# Mutations in a nanobody designed against a Rieske 2Fe-2S domain-containing protein

The target was a Rieske 2Fe-2S domain-containing protein from a Deltaproteobacteria bacterium.

Target sequence: MIPVADLGEVPPGRKLGRRVAGTRILLVNAGSGIHAYEDRCRHRDVPLCDGKLEQGVLTCPAHEWRYDADTGCAIERPGVRLRRFPVRIEAARILVDIGGSR

Starting nanobody (VHH), numbered sequentially along the chain: QVQLQESGGGLVQAGGSLRLSCAASGRSIINFIMAWFRQTPGKEREFVAAIKMSNGRTLYADSVKGRLTISRGNAKNTVSLQMNVLKPDDTAVYYCAALDQSAPEPDYYWGQGTQVTVSS

Folding the sequences together gives this model.
Amino acid sequence: MIPVADLGEVPPGRKLGRRVAGTRILLVNAGSGIHAYEDRCRHRDVPLCDGKLEQGVLTCPAHEWRYDADTGCAIERPGVRLRRFPVRIEAARILVDIGGSR
Amino acid sequence: QVQLQESGGGLVQAGGSLRLSCAASGRSIINFIMAWFRQTPGKEREFVAAIKMSNGRTLYADSVKGRLTISRGNAKNTVSLQMNVLKPDDTAVYYCAALDQSAPEPDYYWGQGTQVTVSS
């Protein structure tokens, strides 16, 4: 588990891109909690932190692929999803496990 | 486990309307994204519309925007698709689909499909 951000940096409705140990991490708060994904759209590898987060829908800036922010699933593309990382909140810090999705 | 049953399909002339319904059973769908997809023979399923059941937020494919409307149904645990100004290109099997946002590895559950045929 690696510290990525403070909880106050990602309030509901916000997202935050961070590079940690060579991995691009996208933190998303759609109101149900903090989720961590690889900051890479599954279509063309464009950073999703440059896209939009609106009412729980994450939109890629390139070709507007749309993902559910709470699951990382591509809403329009069954079976397609963002790589998800385990998250833990500890002492108002957001910790992410980049070693795997156990 | 959720089971989905579509209804309301049929034959309609171009310019006409149909209302599809999808009833979910086995579980409450309040924490689901509900969606409609459609498929013609030999092609992949195409996204039509989705609704987040918890807040009513909708999403549409560009090809159907303004003509098709997804909404939460009048009955509990239902969604509907109002289809207006139908075109022959809208002919397809329409599938109700459900994405459980609480699942550890979420994926869509699928209904059996209902045929919509639009003739000129």

All structures and binding effects described here were predicted by computation, not measured.

## N55V and Q101E

The first candidate changed binder N55 in CDR2, which had no stable target contact, and Q101 in CDR3, which hydrogen-bonded to target D68 and rested against T71. With N55V and Q101E, the predicted hold on the target tightened.

V55 also lacked a stable contact, while E101 stayed against target T71 but brought a negative charge near D68 and D70. Elsewhere, binder R57 gained a salt bridge to target D68, a hydrogen bond to the G56 backbone and contact with V57. These may have outweighed the repulsion, although neither mutation could be credited alone. Both were carried forward.

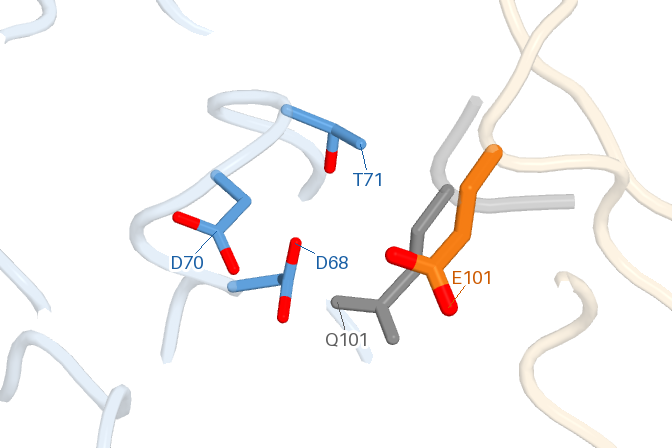
Binder Q101E beside target D68, D70 and T71, with the old side chain gray, the new one orange and target residues blue. In every panel, a dashed line is a polar contact in that particular model; the text counts only contacts that most of the models share.

## L59V

Binder L59 in CDR2 lay against target V57, R66 and I75. Once L59V was made, the binder was expected to grip about as tightly as the best design so far.

The shorter valine lost target V57 but still reached R66 and I75, apparently preserving enough nonpolar packing. Leucine was retained.

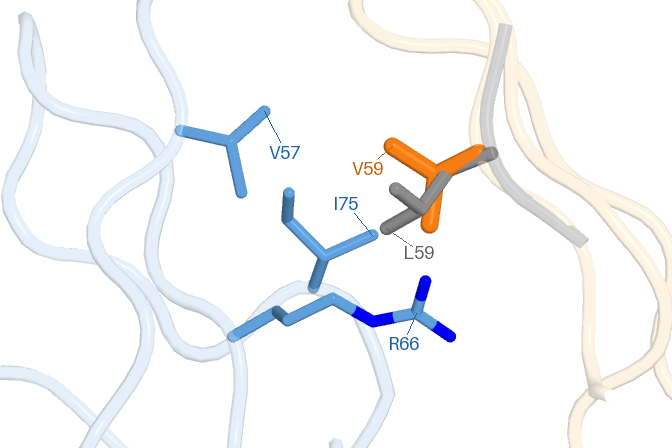
Binder L59V with target V57, R66 and I75.

## Y108I

Binder Y108 in CDR3 hydrogen-bonded to the backbone of target I75 and leaned on P78, both loop residues. The Y108I variant suffered a large loss of predicted affinity.

No reliable bound arrangement emerged, so new contacts could not be assigned. Isoleucine lacks both the ring and the hydroxyl of tyrosine, and either might have mattered.

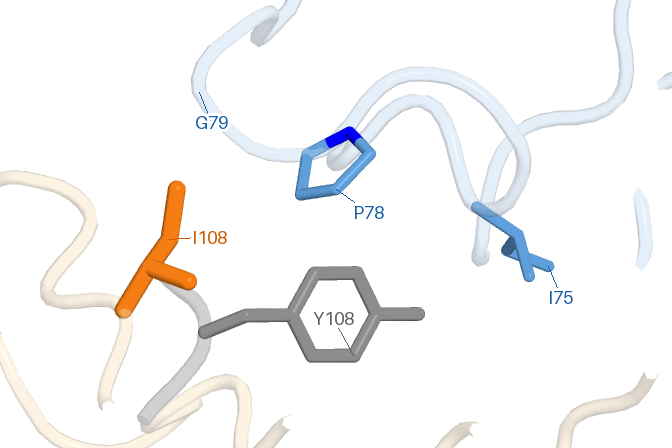
Binder Y108I with target I75, P78 and G79.

## K52T

Binder K52 in CDR2 formed salt bridges with target D68 and D70. The computed consequence of K52T for complex formation was a loss.

Threonine only grazed target V57. Among other shifts, binder R57 exchanged its bonds to target G56 and D68 for a salt bridge with E54. A short, neutral side chain probably left the target's acidic pair poorly compensated, particularly with binder E101 nearby. Lysine was kept.

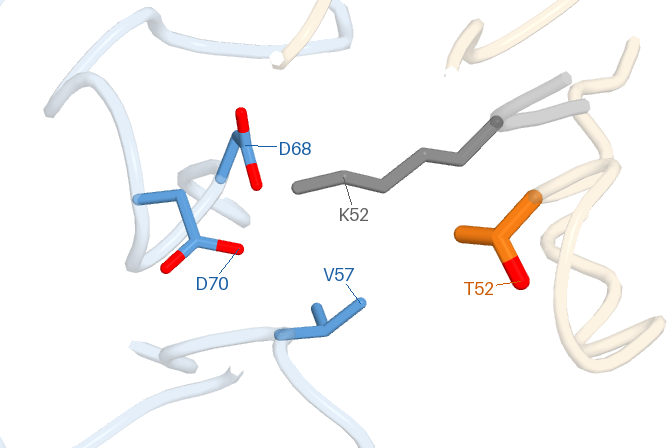
Binder K52T with target V57, D68 and D70.

## Y108F

This candidate removed the hydroxyl through which binder Y108 bonded to the target I75 backbone, leaving the ring that met P78. The predicted verdict on Y108F was a large loss.

Phenylalanine still contacted target P78, but the hydrogen bond was gone, as was one from binder D107 to the target G79 backbone. The ring alone therefore seemed insufficient, and the hydroxyl probably helped fix CDR3 against this loop.

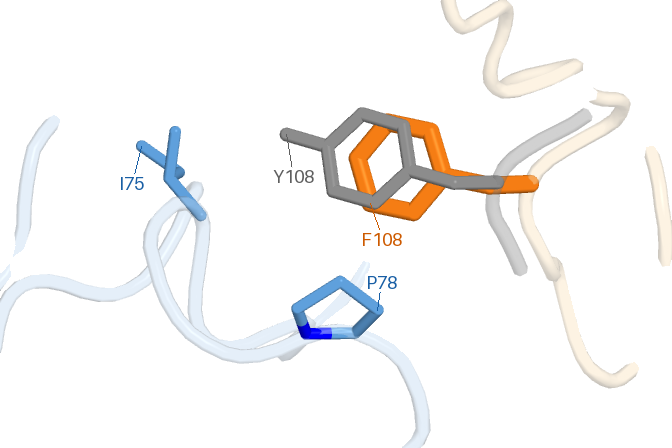
Binder Y108F with target I75 and P78.

## E101D and D107E

In CDR3, binder E101 touched target T71 near D68 and D70, and binder D107 hydrogen-bonded to the target G79 backbone. With E101D and D107E, the modelled hold loosened.

D101 remained near the target's acidic pair but no longer reached T71, while E107 traded the backbone bond for a salt bridge with target R81. Losing packing without relieving repulsion may have been costly, but the two effects were not separated.

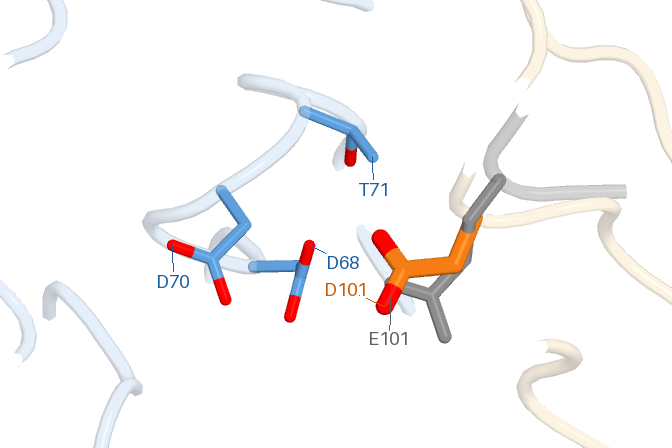
Binder E101D with target D68, D70 and T71.

## D107M and Y108W

Binder D107 and Y108 bonded to the target backbone at G79 and I75, respectively, with the tyrosine also covering P78. Once D107M and Y108W were made, the binder was predicted to grip more loosely than the best design so far.

Methionine found no lasting contact, and tryptophan retained only target P78. The loss of both hydrogen bonds was a plausible cause, for which a larger ring apparently did not compensate.

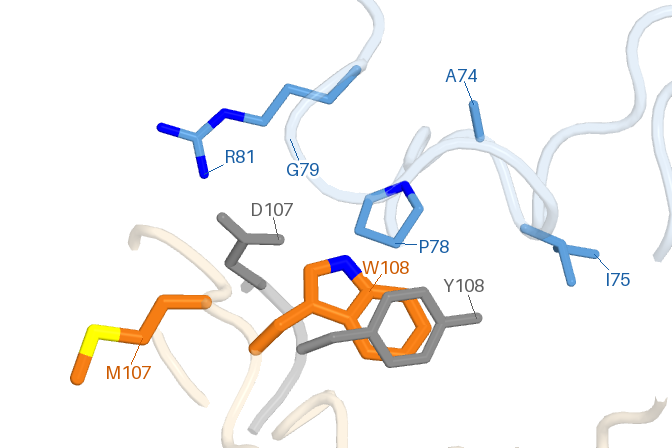
Binder Y108W and D107M with target A74, I75, P78, G79 and R81.

## L59S and E105R

Binder L59 sat against target V57, R66 and I75, whereas binder E105 in CDR3 only brushed target R81. The variant carrying L59S and E105R lost much of its predicted affinity.

Serine made only slight contact with target R66, and R105 had no stable partner. The small, polar serine probably left the leucine's patch uncovered, although a contribution from the charge reversal could not be excluded.

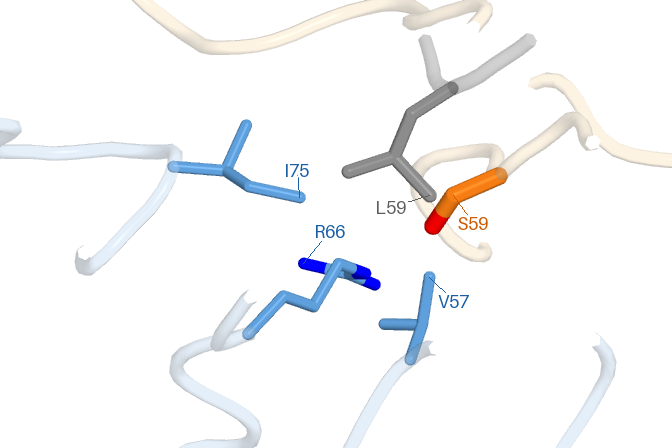
Binder L59S with target V57, R66 and I75.

## R57M

Binder R57 in CDR2 formed a salt bridge with target D68, hydrogen-bonded to the G56 backbone and contacted V57. For complex formation, the predicted result of R57M was a gain.

Methionine gave up both polar interactions and settled against target Q55 and V57. Binder I33, K52 and E101 gained contacts with target I75, G56 and D68, respectively, while binder F47 lost target I75 and binder D107 lost its bond to target G79. A flexible, nonpolar side chain may have fitted this surface better, with K52 still supplying positive charge to the acidic pair. R57M was carried forward alongside N55V and Q101E.

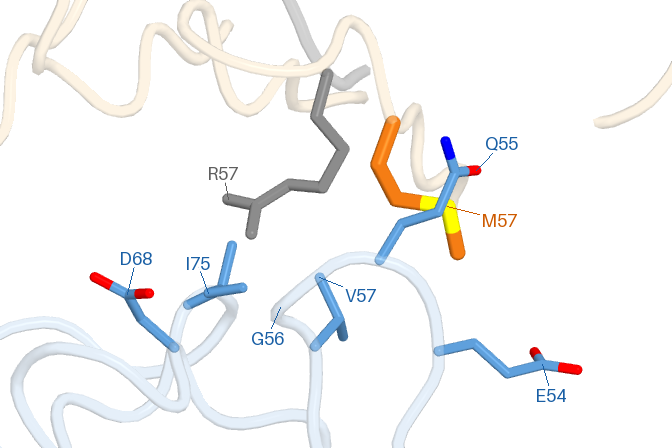
Binder R57M with target E54, Q55, G56, V57, D68 and I75.

## D107T

In the best design so far, binder D107 now only skimmed target G79 and R81. The computed verdict on D107T was neutral.

Threonine kept a marginal contact with target R81, suggesting that the aspartate contributed little in this background. The mutation was not adopted.

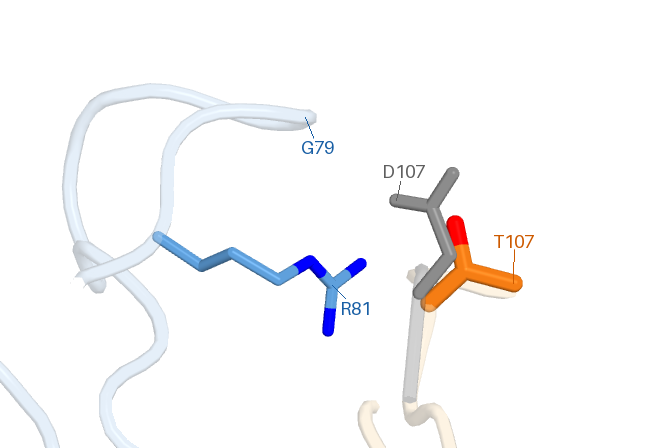
Binder D107T with target G79 and R81.

## E105K and Y108N

Binder E105 lightly touched target R81, and binder Y108 engaged the target I75 backbone and P78. With E105K and Y108N, the predicted hold loosened greatly.

Lysine made no persistent contact, and asparagine scarcely reached target P78 and G79. Binder P106 lost its packing against target T71 and C73 and its backbone hydrogen bond to R81, although binder L99 gained target I75 and P78. Removing the tyrosine may have unseated this part of CDR3, but its effect was not isolated from that of E105K.

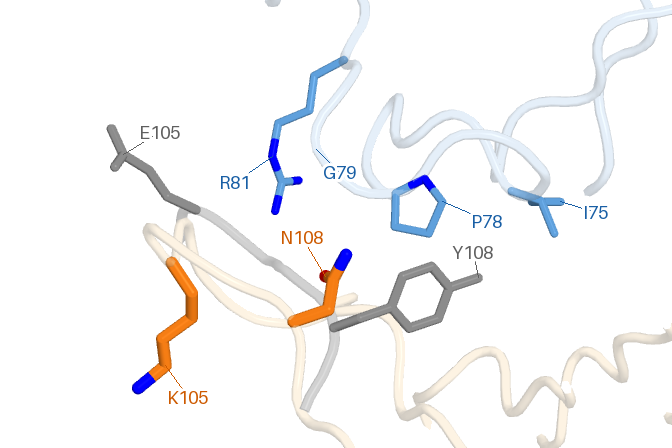
Binder Y108N and E105K with target I75, P78, G79 and R81.

## D107A

This candidate removed the carboxylate of binder D107, a residue at the fringe of target G79 and R81. Once D107A was made, the expected grip was about as tight as that of the best design so far.

Alanine only grazed target R81, again suggesting that the charge was dispensable here. Aspartate nevertheless remained in the design.

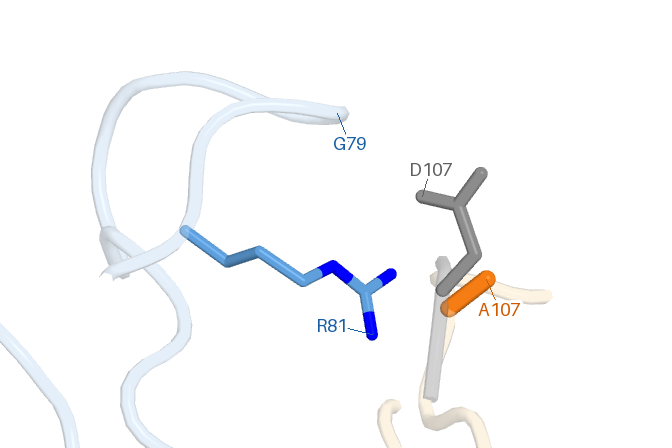
Binder D107A with target G79 and R81.

## E105Y

Binder E105 had only a glancing contact with target R81. The E105Y variant kept roughly the same predicted affinity.

Tyrosine touched target R81 just as lightly, so the position was probably too peripheral for the ring to add useful packing. The mutation was not carried forward.

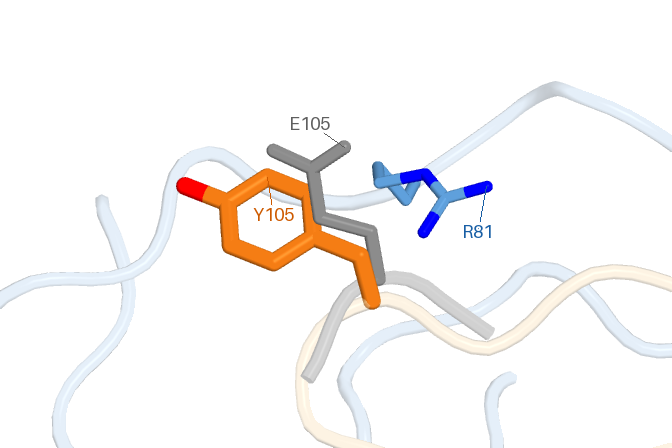
Binder E105Y with target R81.

## E101L and Y108I

Binder E101 lay against target D68 and T71, near the negative charges of D68 and D70, while binder Y108 held the target I75 backbone and P78. The modelled consequence of E101L and Y108I for binding was a large loss.

Leucine preserved the packing without the repulsion, and binder E105 gained a salt bridge to target R81. Isoleucine, however, met target P78 without bonding to I75. Because Y108I alone had been very damaging in an earlier background, it was the likelier cause.

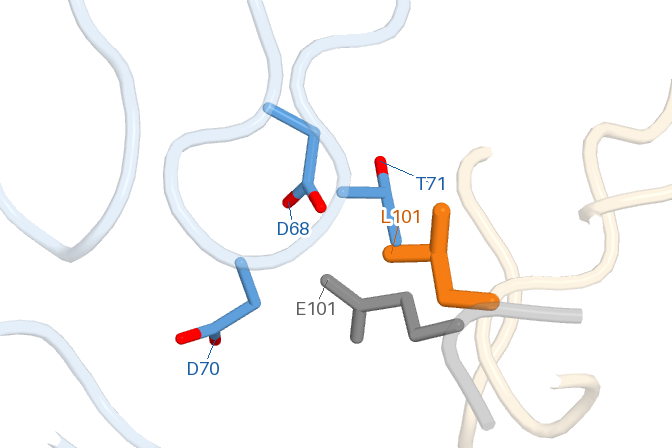
Binder E101L with target D68, D70 and T71.

## E101Q and Y108F

This candidate returned binder E101, beside target D68, D70 and T71, to glutamine and removed the Y108 hydroxyl that bonded to target I75. The predicted verdict on E101Q with Y108F was a loss.

Glutamine hydrogen-bonded to target D68, and binder K52 gained bonds to the target backbone at Q55 and G56. Phenylalanine rested on target I75 and P78 without a hydrogen bond. The new polar contacts may have made the penalty milder than for Y108F alone, though the backgrounds also differed at binder position 57.

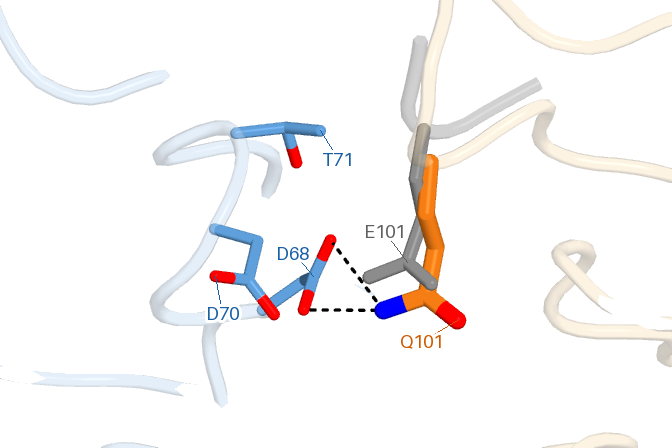
Binder E101Q with target D68, D70 and T71.

## L59D and L99I

Binder L59 covered target V57, R66 and I75, and binder L99 in CDR3 contacted target C73. With L59D and L99I, the computed hold loosened sharply.

The candidate could not be placed reliably on the target, so contacts offered no explanation. A carboxylate beside target V57 and I75 was plausibly unfavorable despite the nearby R66, but altered branching at position 99 may also have contributed.

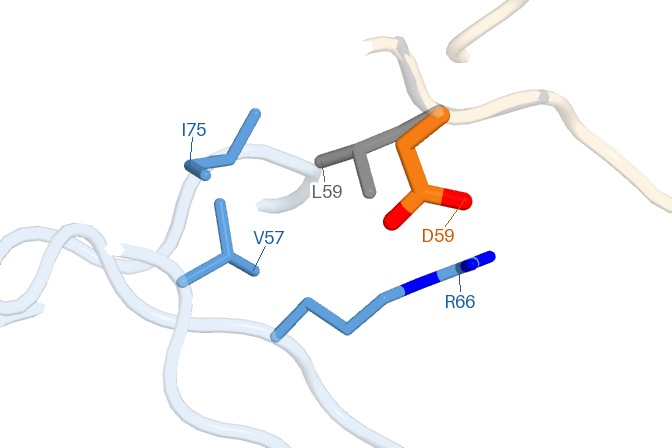
Binder L59D, laid onto the earlier design's pose, with target V57, R66 and I75.

## I33W

Binder I33 in CDR1 nestled against target D68 and I75. The I33W variant showed a large drop in predicted affinity.

Tryptophan contacted target V57 and I75 and hydrogen-bonded to D68. However, binder K52, L59 and L99 lost their respective contacts with target G56, V57 and C73. The bulky ring probably disturbed the surrounding fit by more than its own interactions repaid.

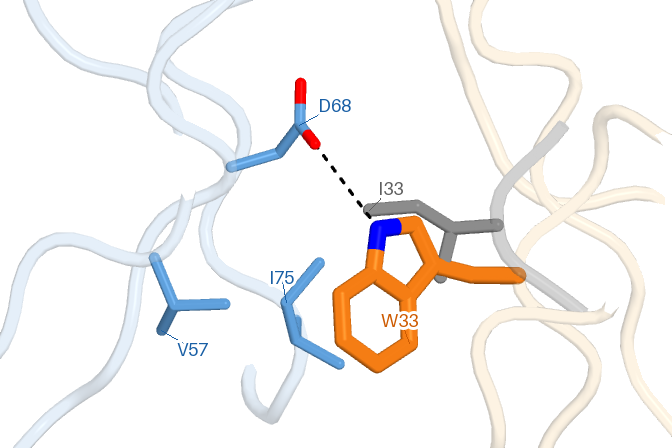
Binder I33W with target V57, D68 and I75.

## Final design: N55V, R57M and Q101E

The best design overall carried these three mutations and was predicted to bind far better than the starting nanobody.

Final sequence: QVQLQESGGGLVQAGGSLRLSCAASGRSIINFIMAWFRQTPGKEREFVAAIKMSVGMTLYADSVKGRLTISRGNAKNTVSLQMNVLKPDDTAVYYCAALDESAPEPDYYWGQGTQVTVSS

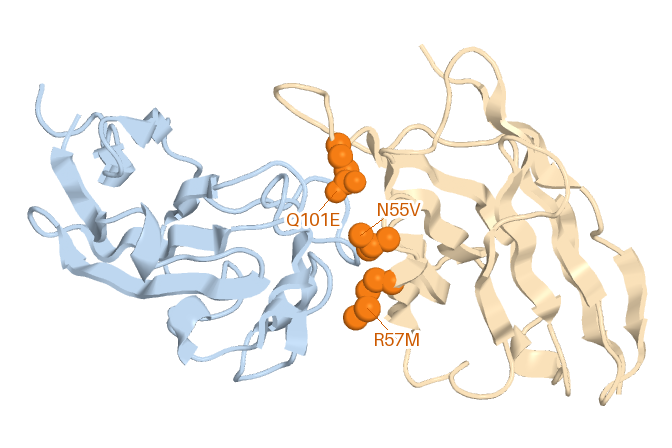
The final complex, with the target pale blue, the binder pale orange and side chains that differ from the start as orange spheres.

## What the predictions favored

The clearest preference was for tyrosine at binder position 108, offering a ring to target P78 and a hydroxyl to the I75 backbone. Every candidate that replaced it had weaker predicted binding. In CDR2, the predictions favored a positive K52 facing target D68 and D70, methionine over arginine at binder position 57, and a nonpolar leucine or valine at 59. Binder position 33 was better served by isoleucine than by bulky tryptophan.

Binder V55, which finally contacted target Q55, and E101 were favored only as a pair, so a need for negative charge at 101 was not established. Positions 105 and 107 tolerated the single mutations tried, without benefit. Binder L99 and P106 and framework residues F37, F47, Y60 and W110 completed the interface but were never varied individually.

Overall, the predictions argued against removing the Y108 hydroxyl or the K52 charge, crowding position 33 and, on the evidence of paired mutations only, placing a small polar or acidic side chain at position 59.